Q: The target is a bacterial DUF1456 family protein.

Target sequence: MTNNDILRRLRYALSISNDQMVDMFAKGNLTVTHAQLHGWLIKEAEEGEEQEAGFAACPDSALSQFLDGFILVRRGAREDAPAQVIPNRINNNMILRKLRIGLNFKEEDMLGTLKLAHFNLSKSELSALFRSRDHKHYQDCGDQILRNFLIGLTAKYRG

Starting minibinder sequence: MTKEEREFKEFKEEVGDKYDLVEDLKILDLYFYFLEWVGAGNRANAEREGKKFLEEVEKAQAAQ

Predicted structure:
């Protein structure tokens, strides 16, 4: 699952307009034109498919900045907020965490969203996704979990 | 592994172990930002946020 796929799925699930997406990038300290956004919303062609013109791969740092702006838009500024962290690489654990922060979801909201996609995850399996990488109970968030979370989010907000 | 690396690993494990004790979303936000700093490799900021989290957990437990 590409960063373009994640942006498209979030855009649809939460009914985010193009203007709102540009604002979220800006609030994450990245100025993005509508043309750049358009390129990041185009699906990468699969093997044997013709690539749609204007495609650009959304970099990991840009996705991270978008999600930071998403958090700011939905949660407001924290009074003693730490400085922004802009990583060169982002994994699914980091993406899911930023989504959880921005959505203000407790454990039951996370599990319920996955259930809307018919994906059952135990409390301990969910908890393992939000630990530091070197914690004894850490588990990588696979593409299947993130995809089903986004599917469940779509079901939650669009029916 | 150096003494400093071991101490930080033990600190991260302590913070992570306390994560399961918390349902308050305001306290959990401190934990999530601690994870951001750990991922960035910024030990000083990770320790600052992690200590704030542990203090809030202790306050919440003492108020019970």
């Amino acid at each position: 699952m590409t960063n373009n796929d994640i942006l498209r799925r979030l855009r649809y699930a939460l009914s985010i307009s193009n203007d709102q997406m540009v604002d979220m990038f800006a609030k994450g300290n990245l100025t993005v034109t509508h043309a750049q956004l358009h390129g990041w919303l185009i699906k990468e062609a699969e093997e044997g498919e013709e690539q749609e013109a204007g495609f650009a791969a959304c970099p990991d740092s840009a996705l991270s900045q978008f999600l930071d702006g998403f958090i700011l838009v939905r949660r407001g500024a924290r009074e003693d907020a730490p400085a922004q962290v802009i990583p060169n690489r982002i994994n699914n654990n980091m993406i899911l965490r930023k989504l959880r922060i921005g959505l203000n979801f407790k454990e039951e909201d996370m599990l319920g969203t996955l259930k809307l996609a018919h994906f059952n995850l135990s409390k301990s399996e969910l908890s393992a996704l939000f630990r530091s990488r070197d914690h004894k109970h850490y588990q990588d968030c696979g593409d299947q979990i993130l995809r089903n979370f986004l599917i469940g989010l779509t079901a939650k907000y669009r029916g | 592994m150096t003494k400093e690396e071991r101490e930080f690993k033990e600190f991260k494990e302590e913070v992570g172990d306390k994560y399961d004790l918390v349902e308050d979303l305001k306290i959990l936000d401190l934990y999530f930002y601690f994870l951001e700093w750990v991922g960035a490799g910024n030990r000083a900021n990770a320790e600052r946020e992690g200590k704030k989290f542990l203090e809030e957990v202790e306050k919440a437990q003492a108020a019970q």

A: All structures and outcomes here are computed predictions, and none has been tested by experiment.

Q: Binder L30, in helix 2, only grazes target R78. What's the likely effect of L30->A?

A: Likely no real change. Alanine makes no lasting target contact, so the leucine seems to contribute little. The starting design remains the template, the best so far, on which each candidate is built.

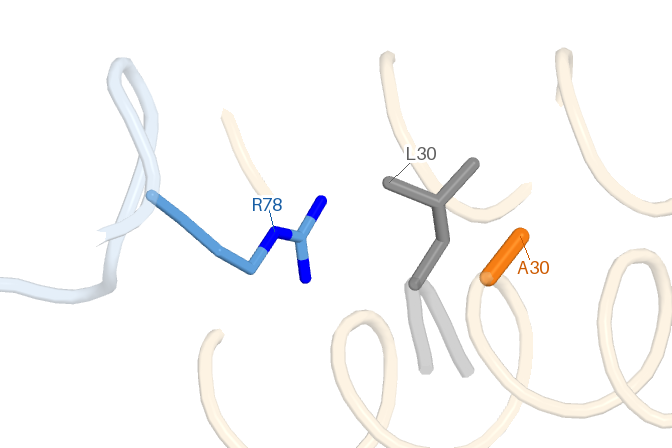
Binder L30->A, with the old side chain gray, the new one orange and target R78 blue. These views use one predicted model apiece and draw its polar contacts as dashes; the text follows the consensus of the predictions, so the two can differ.

Q: Binder Y33, also in helix 2, rests against target P82. Is Y33->A positive, negative or null for affinity?

A: Positive, most likely, and this becomes the template. Alanine still meets P82, while binder E13 and L30 gain packing with target K136 and D80, respectively. Removing the bulky ring may let the binder settle closer.

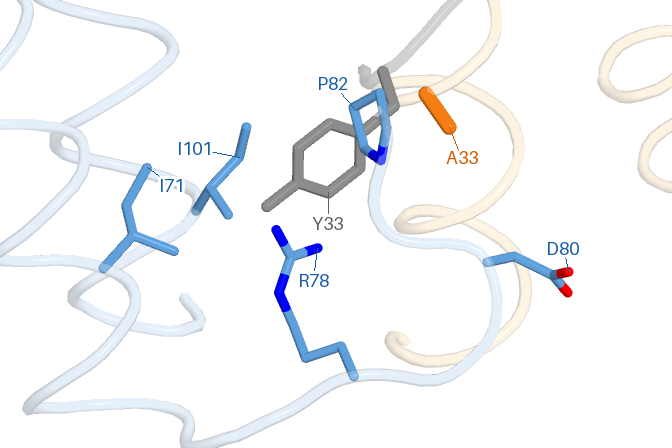
Binder Y33->A among target I71, R78, D80, P82 and I101.

Q: In helix 1, binder E13 lies against target K136 and forms a salt bridge with it. What does E13->Y do to the strength of the complex?

A: It is predicted to weaken it greatly. Tyrosine touches target H135 and K136, but a neutral ring apparently cannot replace the charge pairing.

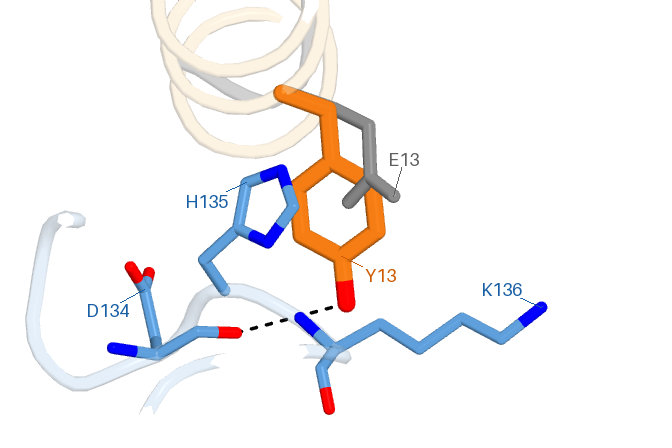
Binder E13->Y with target D134, H135 and K136.

Q: Binder W37, in helix 2, covers target loop residues P82 and A83. Would the W37->I candidate bind less well than the template?

A: Yes, it is expected to bind far less well, with no reliable bound arrangement. Branched isoleucine probably lacks the flat face that suits a proline ring.

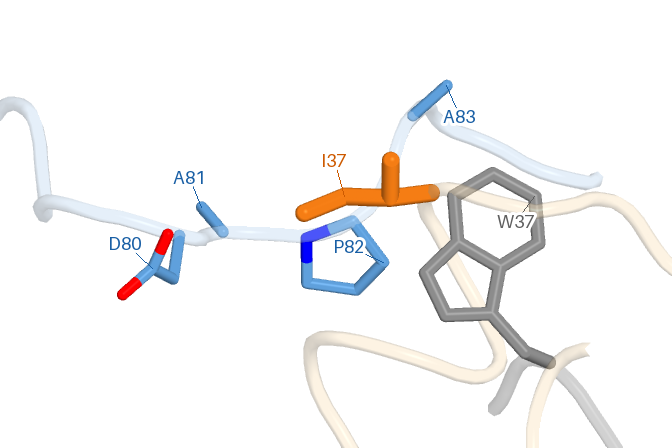
Binder W37->I, overlaid on the template's pose, with target D80 through A83.

Q: Binder D17, in helix 1, hydrogen-bonds to target H135. Does D17->T damage binding?

A: It does; predicted binding suffers badly, and the binder's placement becomes uncertain. Threonine can hydrogen-bond too, but may lack the reach or charge needed here.

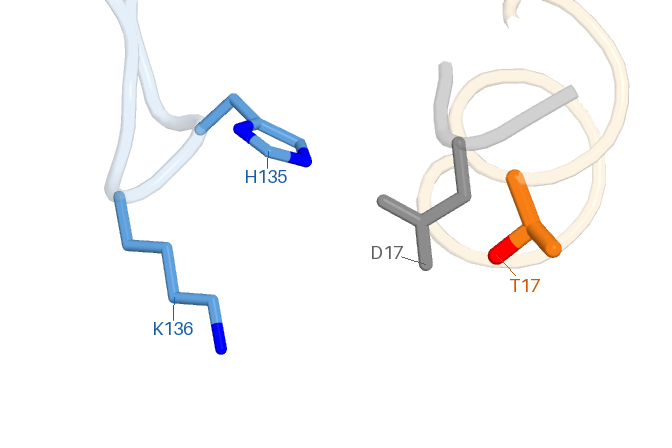
Binder D17->T beside target H135 and K136.

Q: Binder L35, in helix 2, sits against target S132. What's the likely effect of L35->R?

A: Likely a large loss in binding. No dependable pose emerges, though a long, positive side chain would plausibly be crowded and repelled near target R97 and R131.

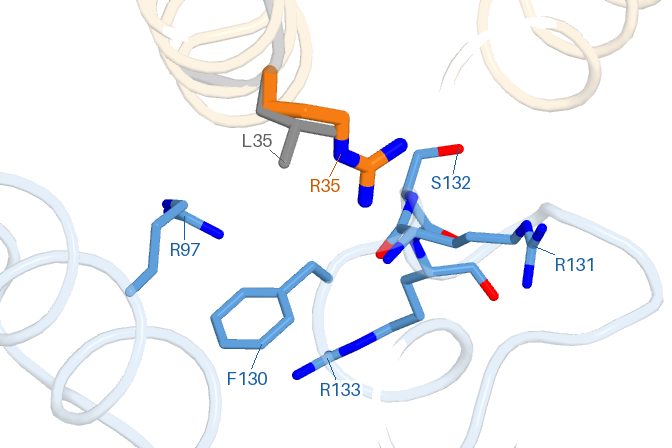
Binder L35->R, overlaid on the template's pose, with target R97 and F130 through R133.

Q: Binder D20, in helix 1, has a hydrogen bond to target S127 and a salt bridge to target R131. How does D20->H rate for affinity?

A: Strongly negative, most likely, with the docking left unresolved. A small carboxylate can serve both partners, which the larger, mostly neutral histidine probably cannot.

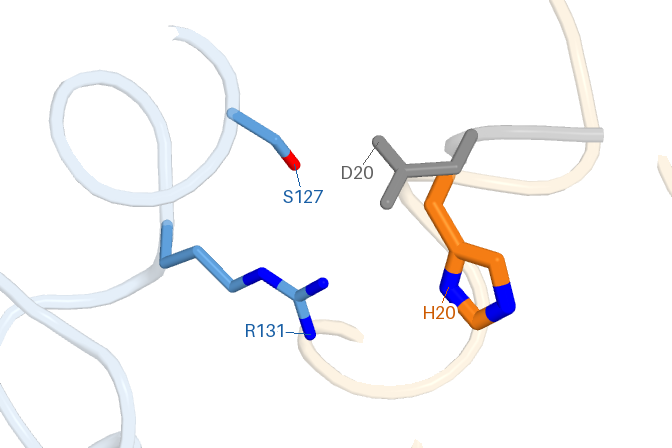
Binder D20->H with target S127 and R131.

Q: Binder Y31, in helix 2, hydrogen-bonds to the backbone of target F130. What does Y31->Q do to the complex?

A: It weakens it sharply in the model. Glutamine only brushes F130, perhaps falling short of the backbone. Binder D17 gains a salt bridge to target K136, but binder E23 comes near target E107, a like charge.

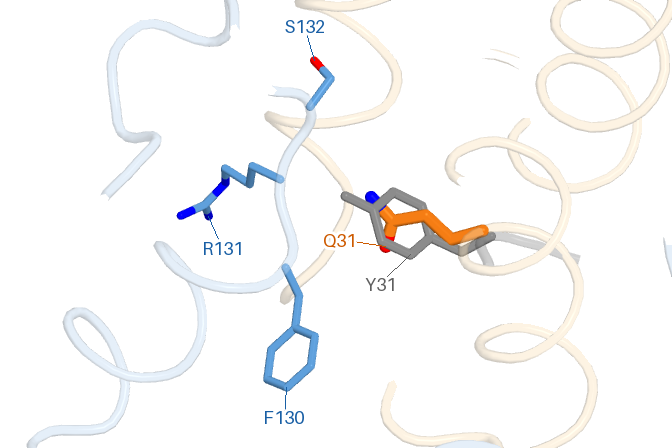
Binder Y31->Q with target F130, R131 and S132.

Q: Back at binder L35, against target S132, would L35->F bind less well than the template?

A: Yes, far less well, by prediction. The ring reaches target R97, R131 and S132, but binder E13 and L30 lose their packing with target K136 and D80. Extra bulk here may shift the binder away from its other contacts.

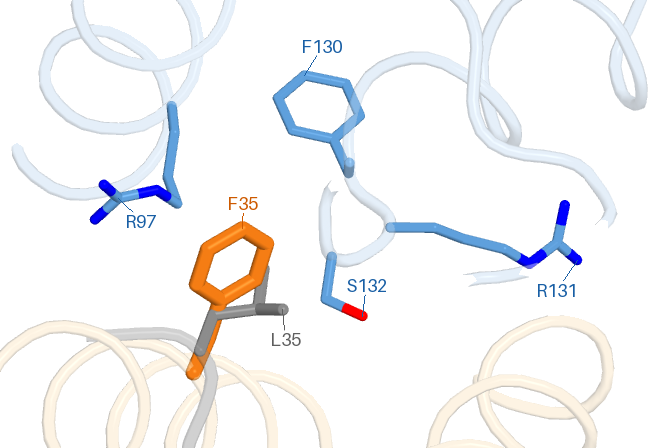
Binder L35->F among target R97, F130, R131 and S132.

Q: Assess whether D17->W, replacing the binder aspartate bonded to target H135, damages binding.

A: It does; computed binding falls steeply. Tryptophan merely skims target H135 and K136, and binder E13 stops packing against K136. Together with threonine, this suggests the position needs a compact, negative group.

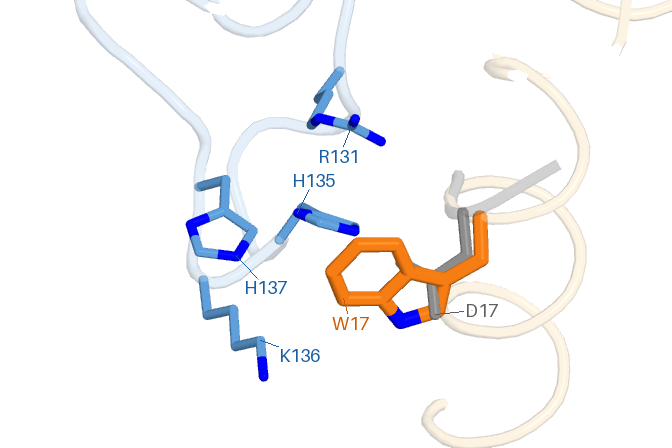
Binder D17->W with target R131, H135, K136 and H137.

Q: Binder G39, in helix 2, has no consistent target contact. What's the likely effect of G39->E?

A: Likely a gain in binding, and the mutation joins Y33->A in the template. Glutamate forms a salt bridge with target R97, which binder E36 gives up. Binder K9 gains a hydrogen bond to the backbone of target D134, while binder E13 loses its packing with target K136. Position 39 may be better placed to pair with the arginine, and glutamate also favors a helix more than glycine does.

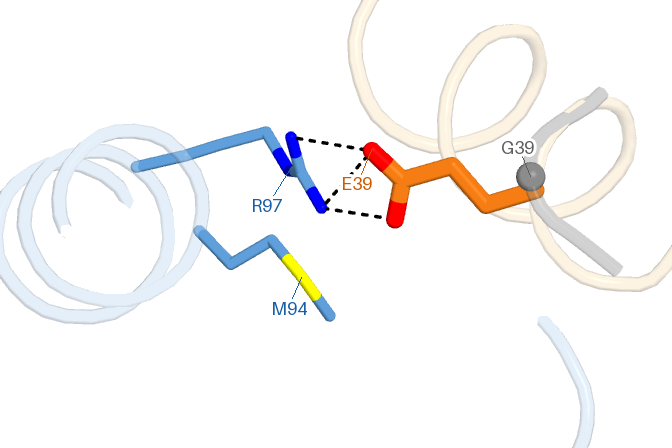
Binder G39->E near target M94 and R97.

Q: Binder F32, in helix 2, nestles among target R97, R100, I101 and F130. Rate F32->W as positive, negative or null for affinity.

A: Null, most likely, so phenylalanine stays. Tryptophan keeps the same neighbors, while binder E36 loses a salt bridge to target K98. The pocket seems to accept a larger ring without rewarding it.

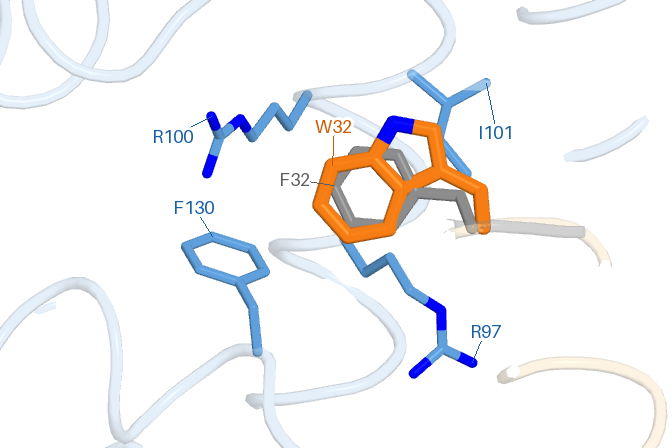
Binder F32->W among target R97, R100, I101 and F130.

Q: In helix 3, binder E49 sits near target D80, another negative charge. What does E49->D do to the strength of the complex?

A: It is predicted to weaken it severely, leaving no trustworthy pose. Aspartate retains the like charge and is less suited to a helix, but no contacts are available to explain so large a loss.

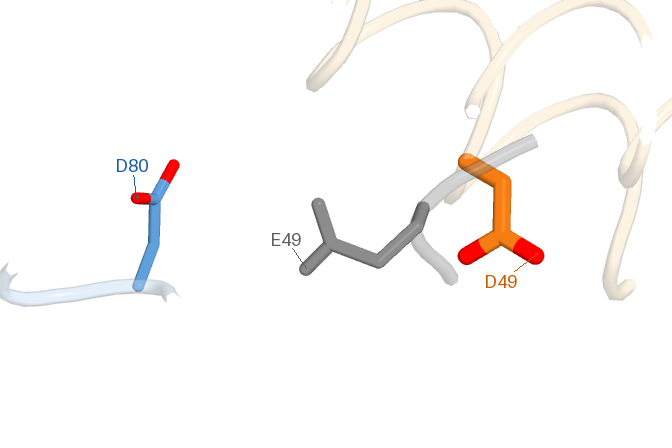
Binder E49->D beside target D80.

Q: With that same glutamate near target D80, would the E49->H candidate bind less well than the template?

A: Yes, less well, according to the model. Histidine scarcely reaches D80. Binder Y19 trades its hydrogen bond to target R100 for one to the backbone of target S127, and leans on target R131. Removing the negative charge is apparently not enough.

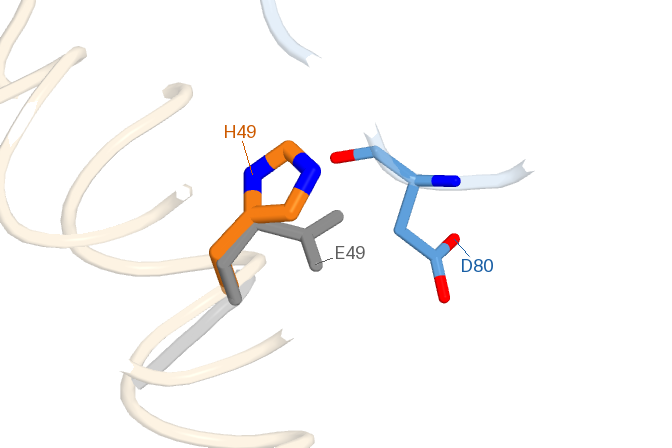
Binder E49->H beside target D80.

Q: Binder K12, in helix 1, forms a salt bridge with target D134. Does K12->A harm binding?

A: It does; expected binding drops a long way, and the binder has no clear position. Alanine cannot make that bridge, which probably helps anchor helix 1.

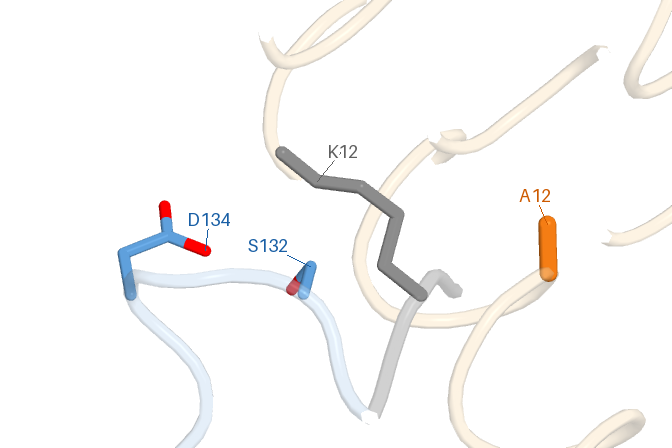
Binder K12->A with target S132 and D134.

Q: Binder K52, in helix 3, pairs its charge with target D80. What's the likely effect of K52->N?

A: Likely a major loss in binding, with the bound geometry in doubt. Shorter, neutral asparagine presumably gives up the hold on this acidic loop residue.

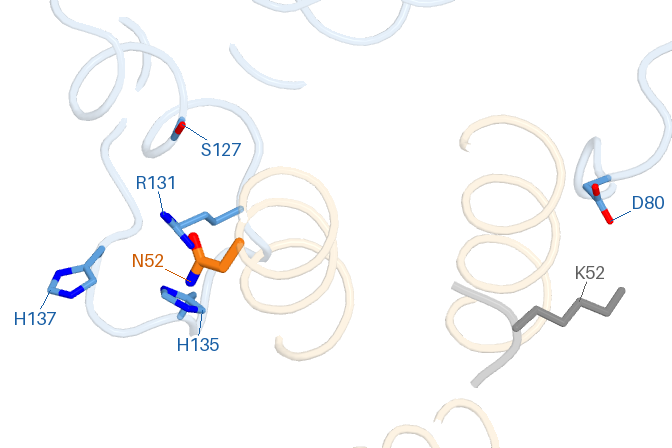
Binder K52->N, overlaid on the template's pose, with target residues including D80.

Q: Binder Y19, in helix 1, hydrogen-bonds to target R100 and presses against target S127 and F130. How does Y19->L rate for affinity?

A: Positive, most likely, and it enters the template. Leucine keeps the packing without the hydrogen bond. Binder E13 gains a backbone hydrogen bond to target H135 and packs against target K136 again. Binder E36 moves its salt bridge from target K98 to R78, and binder L30 leaves target D80. A smaller hydrophobic side chain may let helix 1 seat better.

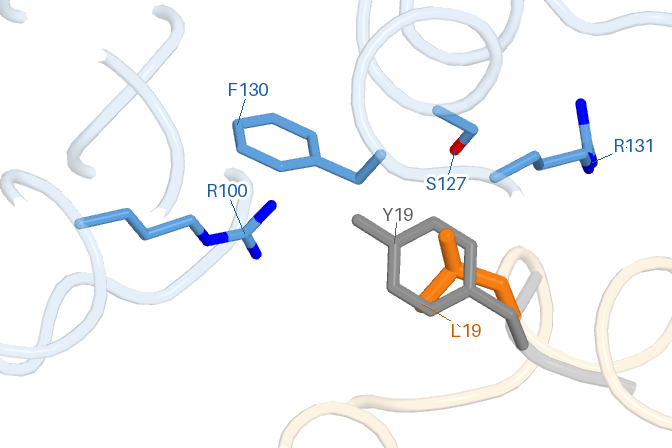
Binder Y19->L among target R100, S127, F130 and R131.

Q: Binder W37 now rests on target P82. What does W37->F do to the strength of the complex?

A: Nothing notable is predicted, so tryptophan stays. Phenylalanine keeps the P82 contact, though binder E36 loses its bridge to target R78. Set against isoleucine, this suggests that an aromatic face is what matters.

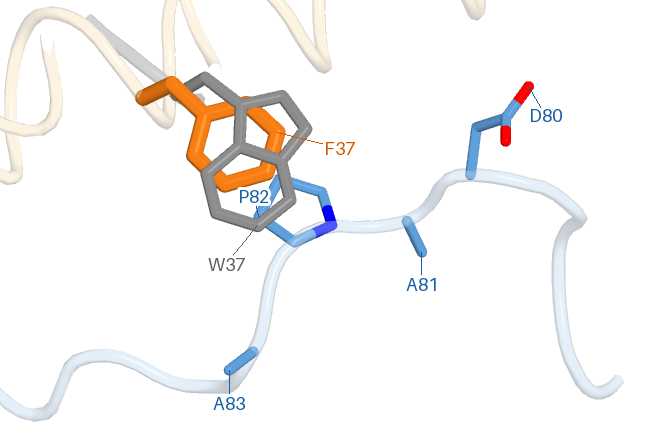
Binder W37->F with target D80 through A83.

Q: Binder E49 now touches target D80, still with like charges close together. Would E49->V bind less well than the template?

A: No, it is predicted to bind better, and it becomes the template. Valine and binder L30 both pack against D80, binder R48 forms a salt bridge with it, and binder A33 reaches target A81. Given aspartate and histidine, the benefit probably comes from removing repulsion while keeping a compact shape that fits.

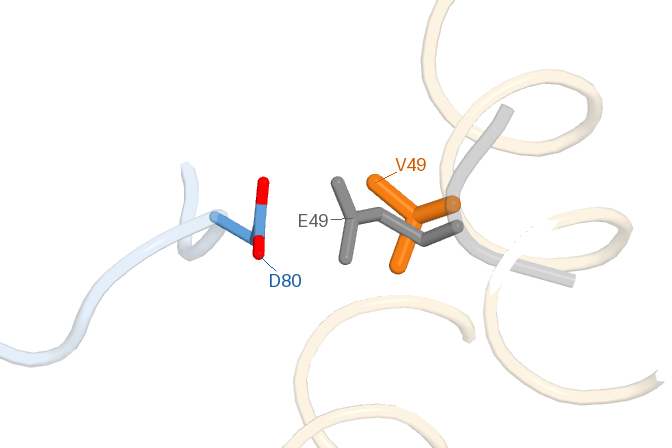
Binder E49->V beside target D80.

Q: Which candidate is best overall?

A: The one carrying Y19->L, Y33->A, G39->E and E49->V. It is predicted to bind far better than the start, with a confidently modelled interface.

Its sequence: MTKEEREFKEFKEEVGDKLDLVEDLKILDLYFAFLEWVEAGNRANAERVGKKFLEEVEKAQAAQ

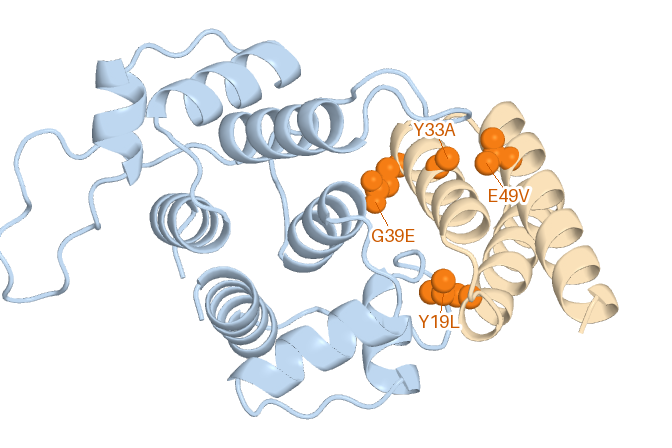
The whole final complex, with the target pale blue, the binder pale orange and side chains that differ from the start as orange spheres.

Q: What does this target want from a binder?

A: Along helix 1, the predictions favor matched charges and hydrogen bonds: binder K12 for target D134, E13 and D17 for target H135 and K136, and D20 for target S127 and R131. Leucine at binder position 19 supplies packing against target S127 and F130.

On helix 2, they favor tyrosine at 31 for the backbone of target F130, phenylalanine or tryptophan at 32 for the neighboring pocket, and either ring at 37 for target P82. They also prefer a small residue at 33, leucine at 35 and glutamate at 39, facing target R97. On helix 3, target D80 is best met by valine at 49, flanked by binder R48 and K52.

They argue against breaking the charge pairs at binder positions 12, 13, 20 and 52, giving up aspartate at 17, adding bulk or positive charge at 35, removing the rings at 31 or 37, and placing an acid or histidine at 49.